Side-chain replacements in a minibinder against a NUDIX hydrolase

The target was a NUDIX hydrolase from Thermomonosporaceae.

Target sequence: MATSIAAPQTAAHAVLTDPRGLVLLVNPAYKKRWHLPGGYVHEGELPSAGVAREVREELAITPRLPSTPSVIAWAPHAGDRLLMYYAAKLTSHQARDVRISGNEIIGFRWCDQHALDQWLHPTVGERVRLTLQASRRGQTLYTEPGRTLEI

Starting binder sequence: SENEKLFEEVLDLFLEKMEKRLKKKGIKVKNRDDAIRATIDYFKDDDKLFEIFEYVILEAKEKNPGIDKLALLLMFRELVKKVKAQ

The two are predicted to dock like this:
């Protein structure tokens, strides 16, 4: 029985902030913890297109998202995942227009950046903080267990 | 119902995907119920358990676009709750 070649699941998430710098979190119907807008990238879909699709489907808004992520994360546990985090600032109009769309998300909230760990898994909270840092500096950061690198 | 039938089929695919990981940990399972419990116990954090199950649903949806992903996720949530209550 040979060791299989890694085939990571790819997901794309959005770190959306309002003009006050609050982070938009969503509450999925089937989980206890909150998480970022986003989800798995479909076959034949670019990660940037996938995150835009998820934001539109979950939140009924179409903000301009960057073409490149601020954070790329390799998560080797529980299925080997390649995670991409895109930062975007919403206008006041876009932030007011946020509405839960579809039935997978049952709520949203604007979260103070210092309160992320109250709502998110600690690993996700750390990636949100890295994403905001990288976005402010015009960087893309790569992270894997044990290290974070500018690329 | 159609969703119940699809749920059982997707659950079987999920258990098949997990078999390799359980085997690497030296965990042997005797039957389906044992495999379900061992799979749930393997994950320390339910968020990761649900993320992998969602992936399996999406793979199944490629062949059957009519699959109701949310319905299957909610049925899985109820299964996990029942197994953990035992």
């Amino acid at each position: 029985m040979a060791t299989s070649i890694a085939a990571p699941q790819t997901a794309a998430h959005a770190v959306l902030t309002d003009p006050r710098g609050l982070v938009l979190l969503v509450n999925p119907a089937y989980k206890k913890r909150w998480h970022l807008p986003g989800g798995y990238v479909h076959e034949g879909e670019l990660p940037s297109a996938g995150v835009a699709r998820e934001v539109r489907e979950e939140l009924a808004i179409t903000p301009r998202l960057p073409s490149t992520p601020s954070v790329i994360a390799w998560a080797p546990h529980a299925g080997d995942r390649l995670l991409m985090y895109y930062a975007a600032k919403l206008t006041s109009h876009q932030a007011r227009d946020v509405r839960i769309s579809g039935n997978e998300i049952i709520g949203f909230r604007w979260c103070d950046q210092h309160a992320l760990d109250q709502w998110l898994h600690p690993t996700v909270g750390e990636r949100v903080r890295l994403t905001l840092q990288a976005s402010r500096r015009g960087q893309t950061l790569y992270t894997e267990p044990g290290r974070t690198l500018e690329i | 119902s159609e969703n119940e039938k699809l749920f059982e089929e997707v659950l079987d695919l999920f258990l098949e995907k997990m078999e390799k990981r359980l085997k690497k940990k030296g965990i042997k399972v005797k039957n389906r119920d044992d495999a379900i419990r061992a799979t749930i116990d393997y994950f320390k954090d339910d968020d990761k358990l649900f993320e992998i199950f969602e992936y399996v649903i999406l793979e199944a949806k490629e062949k059957n676009p009519g699959i109701d992903k949310l319905a299957l996720l909610l049925m899985f949530r109820e299964l996990v709750k029942k197994v953990k209550a035992q």

Every structure and outcome here was computed, and none was measured.

The first mutant changed the binder's Y to N at position 55, and predicted affinity fell steeply. From helix 3, the tyrosine had rested against the target's Q9 and Y40, whereas the asparagine version could not be placed reliably. A short amide probably could not cover the surface that the ring had. The starting design remained the baseline, the best design so far.

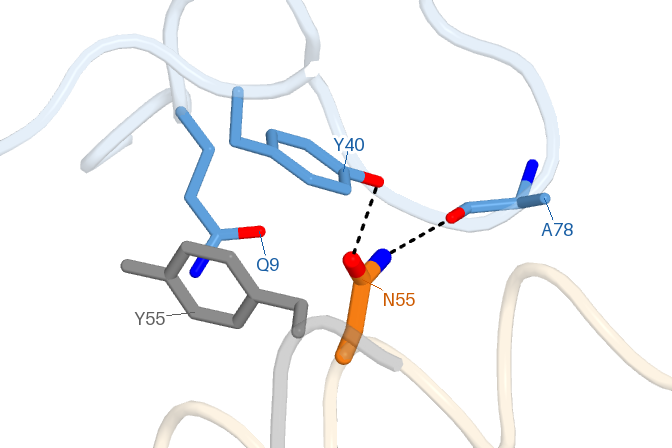
Y to N at position 55, with the old side chain in gray, the new one in orange and target residues Q9, Y40 and A78 in blue. Dashes in these pictures mark polar contacts in a single prediction; some don't hold up in repeat predictions, and the text doesn't count them.

Replacing E with K at position 62 left predicted affinity about level. This helix 3 glutamate had sat near the target's E43, another negative charge, and lysine turned that pairing into a salt bridge. Meanwhile, the target's K31 switched its salt bridge from binder E51 to D47. The better charge match brought no clear benefit, and the replacement was not kept.

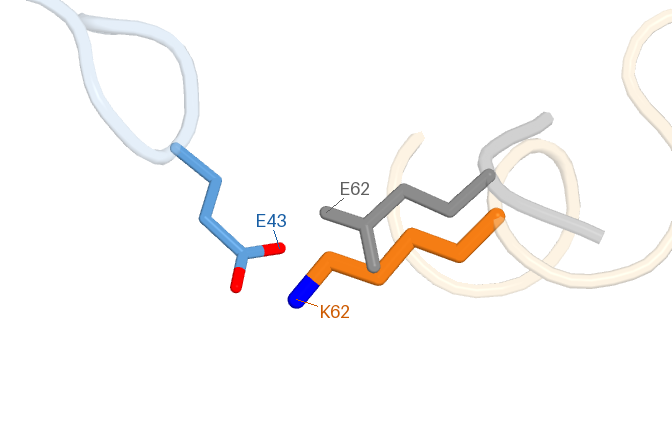
E to K at position 62, beside the target's E43.

With E to K at position 54, predicted affinity fell sharply. The glutamate, also on helix 3, had lain against the target's Y40 and near its negatively charged E104. A positive charge might seem a better neighbor for E104, yet the mutant had no dependable binding arrangement and was set aside. The contacts did not explain so large a loss.

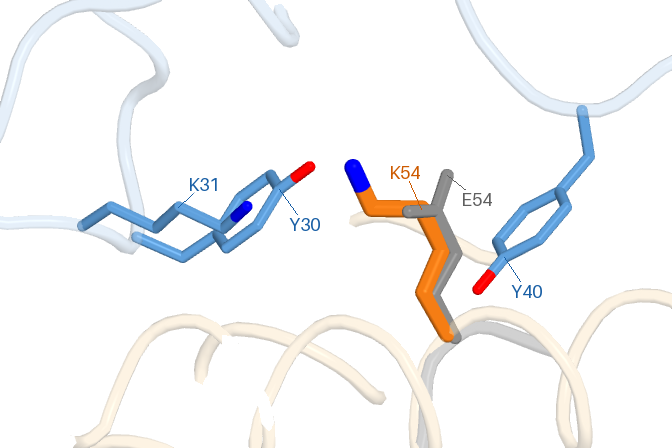
E to K at position 54, laid onto the earlier design's pose, with target residues Y30, K31 and Y40.

The next mutant carried I to D at position 52, and its predicted affinity was essentially unchanged. On helix 3, isoleucine's nonpolar contact with the target's A78 gave way to a salt bridge with its R81. Binder D47 and E51 gained contact with target K31, while binder L74 and R77 lost theirs with target Y30. Gains and losses may have cancelled, and the baseline stood.

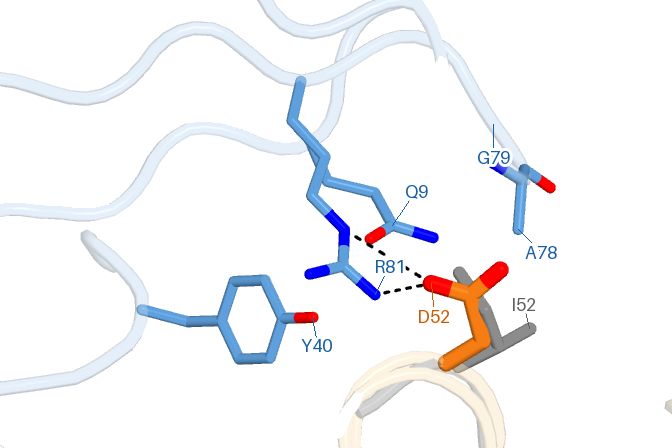
I to D at position 52, among target residues Q9, Y40, A78, G79 and R81.

Two replacements came together, K to P at position 48 and K to E at position 81, and predicted affinity rose. Near the start of helix 3, where proline is often tolerated, the lysine had only grazed the target's R81, and the proline settled against its A78. Binder position 81, on helix 4, had no lasting target contact in either form. Elsewhere, binder R21 left A78, and D47 took over from E51 in pairing with target K31. Neither replacement could be credited alone, and both entered the baseline.

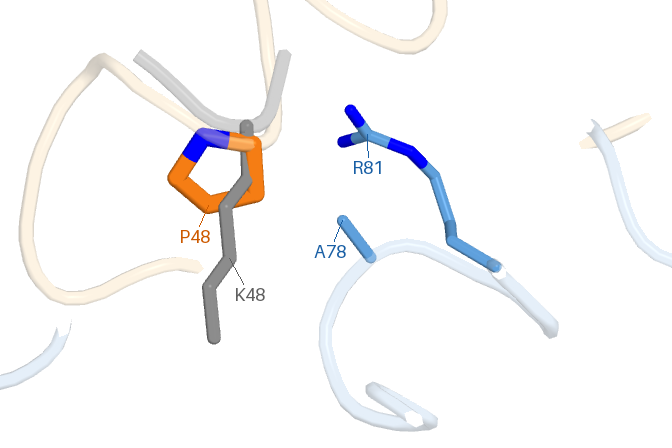
K to P at position 48, with the target's A78 and R81.

After L to Y at position 74, predicted affinity fell. The helix 4 leucine had touched the ring of the target's Y30, but tyrosine met the neighboring A29 instead. Binder P48 also reached target H77, and the salt bridge to target K31 returned from D47 to E51. The larger, more polar side chain may have fitted less well beside Y30, and leucine stayed.

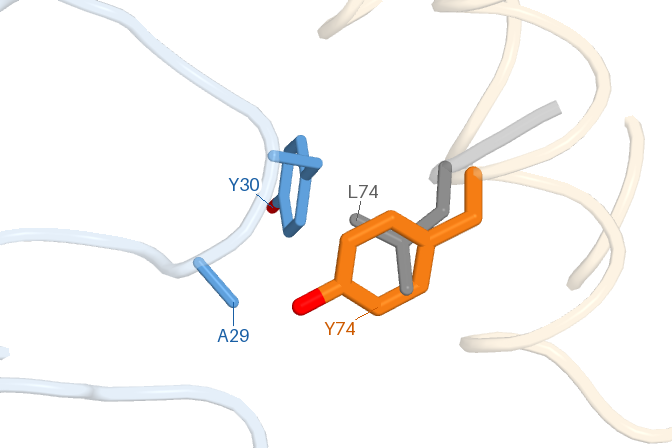
L to Y at position 74, next to target residues A29 and Y30.

Combining L to F at position 70 with R to V at position 77 made predicted affinity fall a long way. Both sites lay on helix 4. In the baseline, L70 touched the target's N103, while R77 leaned on its Y30 and hydrogen bonded to the backbone of its A29. The mutant's placement was too uncertain to show new contacts, and this result alone could not divide the blame. Neither replacement was kept.

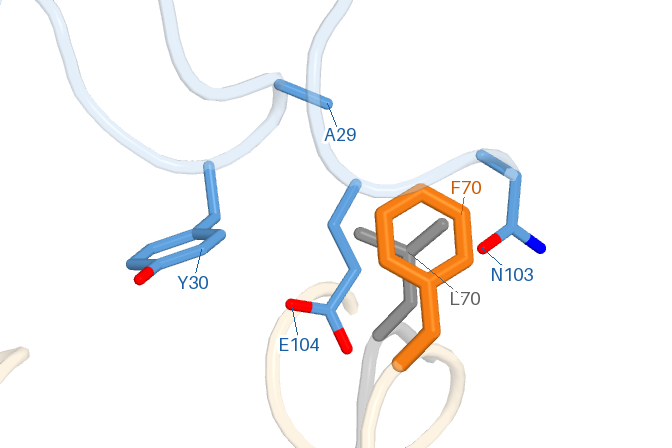
L to F at position 70, with target residues A29, Y30, N103 and E104.

A mutant with E to D at position 51 and L to F at position 58, both on helix 3, held predicted affinity roughly steady. Aspartate preserved glutamate's backbone hydrogen bond with the target's Y40 and its salt bridge with R81, and it displaced binder D47 as the partner of target K31. Position 58 shifted its contact from target Y40 to H42. Both replacements conserved the original chemistry, which may explain the even result. The baseline did not change.

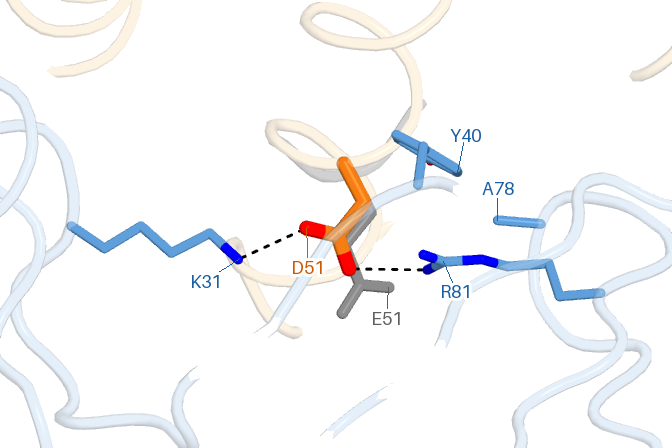
E to D at position 51, with target residues K31, Y40, A78 and R81.

On its own, R to V at position 77 caused predicted affinity to fall. Valine still touched the target's Y30 but lacked arginine's reach, its charge and its hydrogen bond to the target's A29 backbone, any of which might have mattered. The loss was milder than when F70 accompanied it, suggesting that the phenylalanine had added damage in that pairing. Arginine was retained.

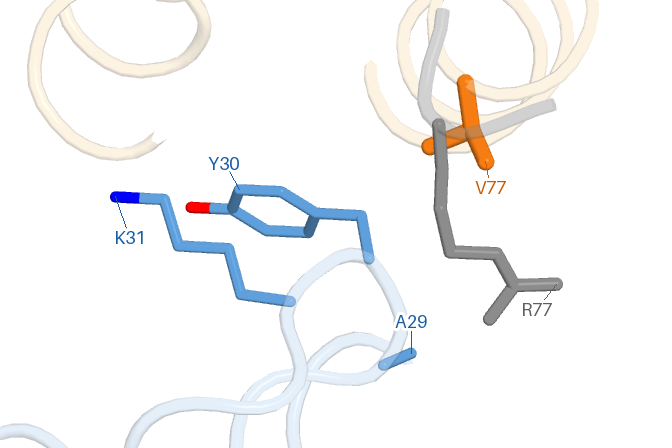
R to V at position 77, near the target's A29, Y30 and K31.

When E to L at position 51 was paired with L to F at position 73, predicted affinity fell heavily. L51 kept the backbone hydrogen bond with the target's Y40 but traded the salt bridge and close contact with its R81 for contact with A78. On helix 4, F73 lay against target Y30 as leucine had. Binder D47 also lost its salt bridge to target K31. Leaving R81 was a plausible cost, although the extra bulk at position 73 could have contributed. Both replacements were dropped.

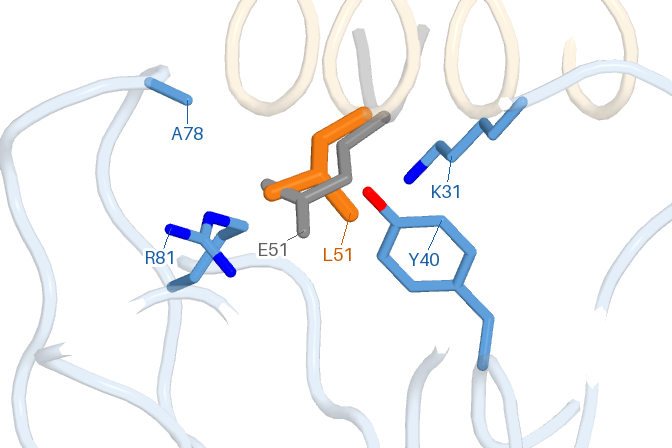
E to L at position 51, alongside target residues K31, Y40, A78 and R81.

Another mutant joined Y to D at position 55 with R to V at position 77, and the fall in predicted affinity was large. No trustworthy complex emerged to compare with the baseline, where Y55 met the target's Q9 and Y40 and R77 met its A29 and Y30. Since V77 alone had cost less, the further loss pointed to aspartate, probably too small and charged to stand in for the ring. The baseline stayed as it was.

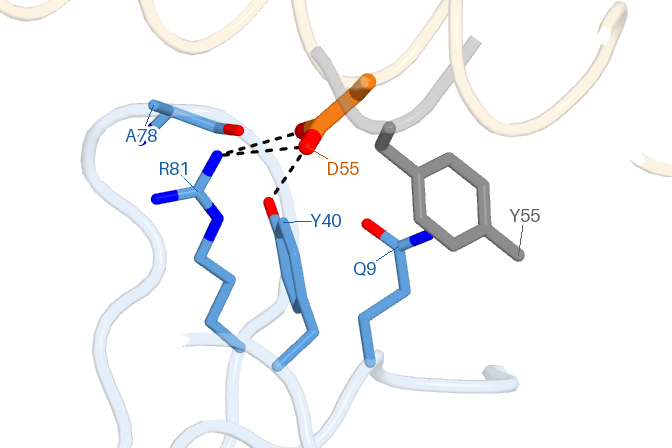
Y to D at position 55, with target residues Q9, Y40, A78 and R81.

Changing R to K at position 77 made no clear difference to predicted affinity. Like valine, lysine stayed against the target's Y30 and lost the hydrogen bond to its A29, while binder P48 gained contact with target H77. That hydrogen bond therefore seemed dispensable, leaving length or positive charge as the likelier thing valine had lacked. The baseline kept its arginine.

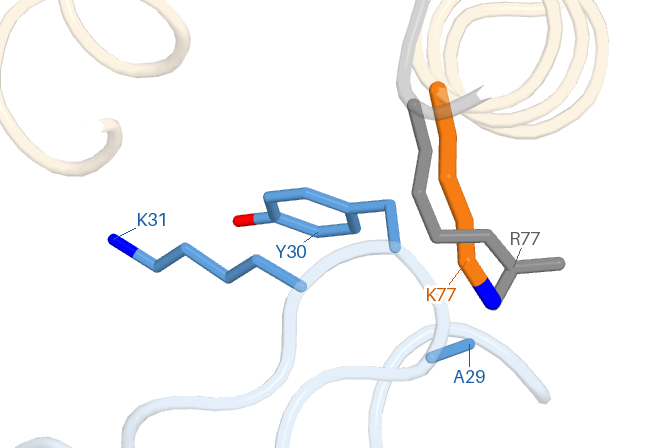
R to K at position 77, beside target residues A29, Y30 and K31.

For K to H at position 69, predicted affinity fell. The helix 4 lysine had formed a salt bridge with the target's E104, and histidine, shorter and mostly neutral, made a hydrogen bond there instead. Other contacts shifted too, with binder R77 moving its side-chain contact from target Y30 to K32 and binder E81 pairing with that same lysine. These apparently did not make up for the lost charge pair, and the mutant was not carried forward.

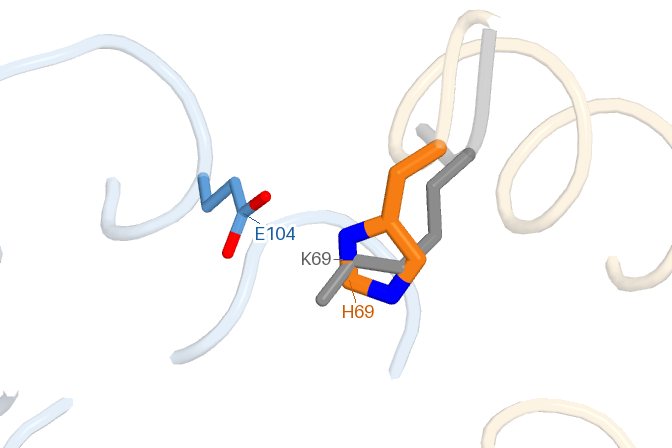
K to H at position 69, with the target's E104.

The replacement of I with A at position 52 brought a rise in predicted affinity. Isoleucine had pressed against the target's A78, whereas alanine only brushed its Y40 and R81, and binder P48 came away from A78 as well. The contacts offered no clear reason for the gain. Alanine favors helices more than isoleucine or the aspartate tried earlier, so it may have steadied helix 3. A52 joined P48 and E81 in the baseline.

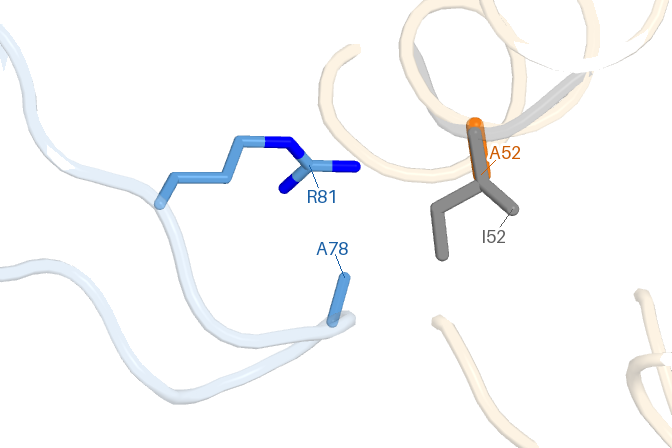
I to A at position 52, near target residues A78 and R81.

With Y to R at position 55, predicted affinity fell far below the baseline. Arginine kept contact with the target's Q9 and hydrogen bonded to the backbone at its A7 and D80, but it no longer lay against Y40. New polar bonds seemed a poor exchange for contact between aromatic rings, in keeping with the earlier losses here. Tyrosine stayed.

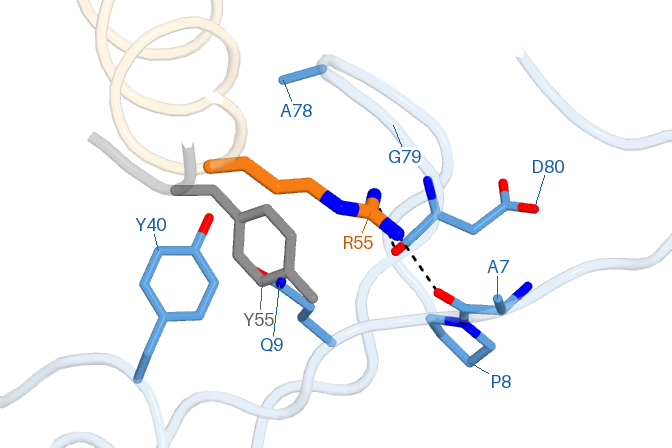
Y to R at position 55, among target residues including A7, Q9, Y40 and D80.

Next came E to W at position 51, and predicted affinity rose. Tryptophan gave up the salt bridge with the target's R81 but kept the backbone hydrogen bond with Y40, and its broad ring system nestled against target H13, H35, G39, Y40 and R81. Binder R21 and Y42 also engaged target H77, and D45 settled against target H121, although D47 lost a salt bridge to target R33.

Position 51 thus did not need a negative charge. Tryptophan probably filled space that the acids and leucine could not, with a flat face well suited to histidine and arginine neighbors. This mutant became the baseline.

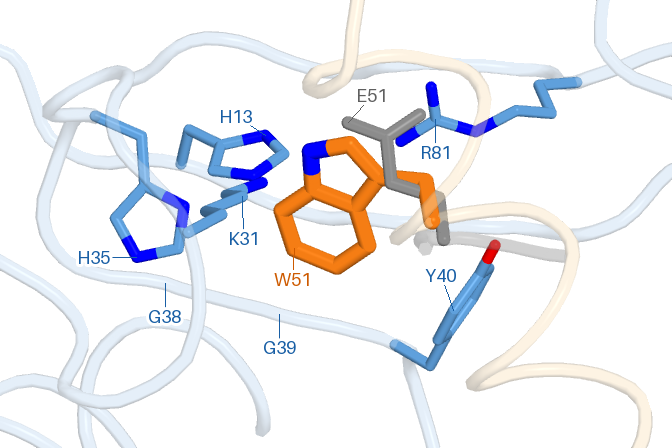
E to W at position 51, with target residues H13, K31, H35, G38, G39, Y40 and R81.

A mutant bearing Y to M at position 55 and K to Q at position 69 showed a steep fall in predicted affinity. It removed both the ring that met the target's Q9 and Y40 and the charge that paired with its E104, and it could not be positioned with any certainty. Each site had been sensitive before, so either or both could have been responsible. The pair was discarded.

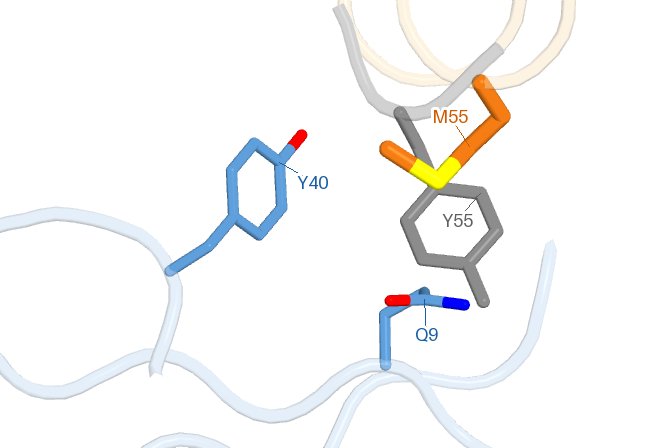
Y to M at position 55, beside the target's Q9 and Y40.

Following L to T at position 70 and R to M at position 77, predicted affinity fell greatly. Leucine had touched the target's N103 and E104, while threonine touched only N103 and hydrogen bonded to it. Methionine stayed against target Y30 without arginine's charge or its bond to A29. Farther away, binder R21 and Y42 let go of target H77, and D47 of target H121. Less nonpolar surface at position 70 and no charge at 77 may both have mattered, but their effects were not separated. Neither replacement was adopted.

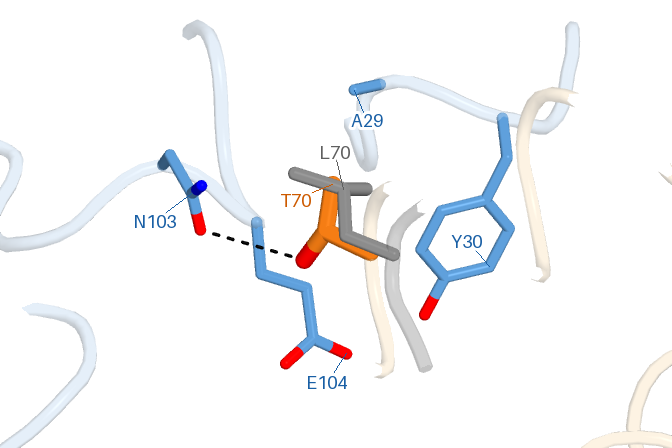
L to T at position 70, with target residues A29, Y30, N103 and E104.

The best design overall carried K to P at position 48, E to W at position 51, I to A at position 52 and K to E at position 81. Its predicted affinity had risen far above that of the start, and its interface was modelled with confidence.

Final binder sequence: SENEKLFEEVLDLFLEKMEKRLKKKGIKVKNRDDAIRATIDYFKDDDPLFWAFEYVILEAKEKNPGIDKLALLLMFRELVEKVKAQ

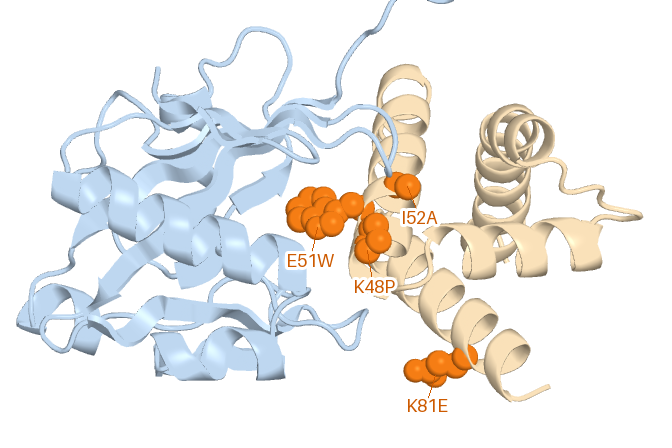
The whole final complex, with the target in pale blue, the binder in pale orange and the side chains that differ from the start as orange spheres.

Against this target, the predictions favored aromatic side chains on binder helix 3: tryptophan at position 51, lying among the target's H13, H35, G39, Y40 and R81, and tyrosine at position 55, against its Q9 and Y40. Every mutant lacking that tyrosine fared much worse. Nearby, they favored a small alanine at 52 and glutamate over lysine at 54. Proline at 48 and glutamate at 81 were supported only as a pair.

On helix 4, the predictions favored lysine at 69 to pair with the target's E104, and a long, positive side chain at 77 beside its Y30. Leucine was preferred to tyrosine at 74. It was also the safer choice at 70, by target N103, and at 73, by target Y30, although those two sites were changed only in combinations. The things to avoid were removing the ring at 55, taking the charge from 69 or 77, putting aromatic rings in place of these leucines, and assuming that an added salt bridge or hydrogen bond would make predicted affinity rise.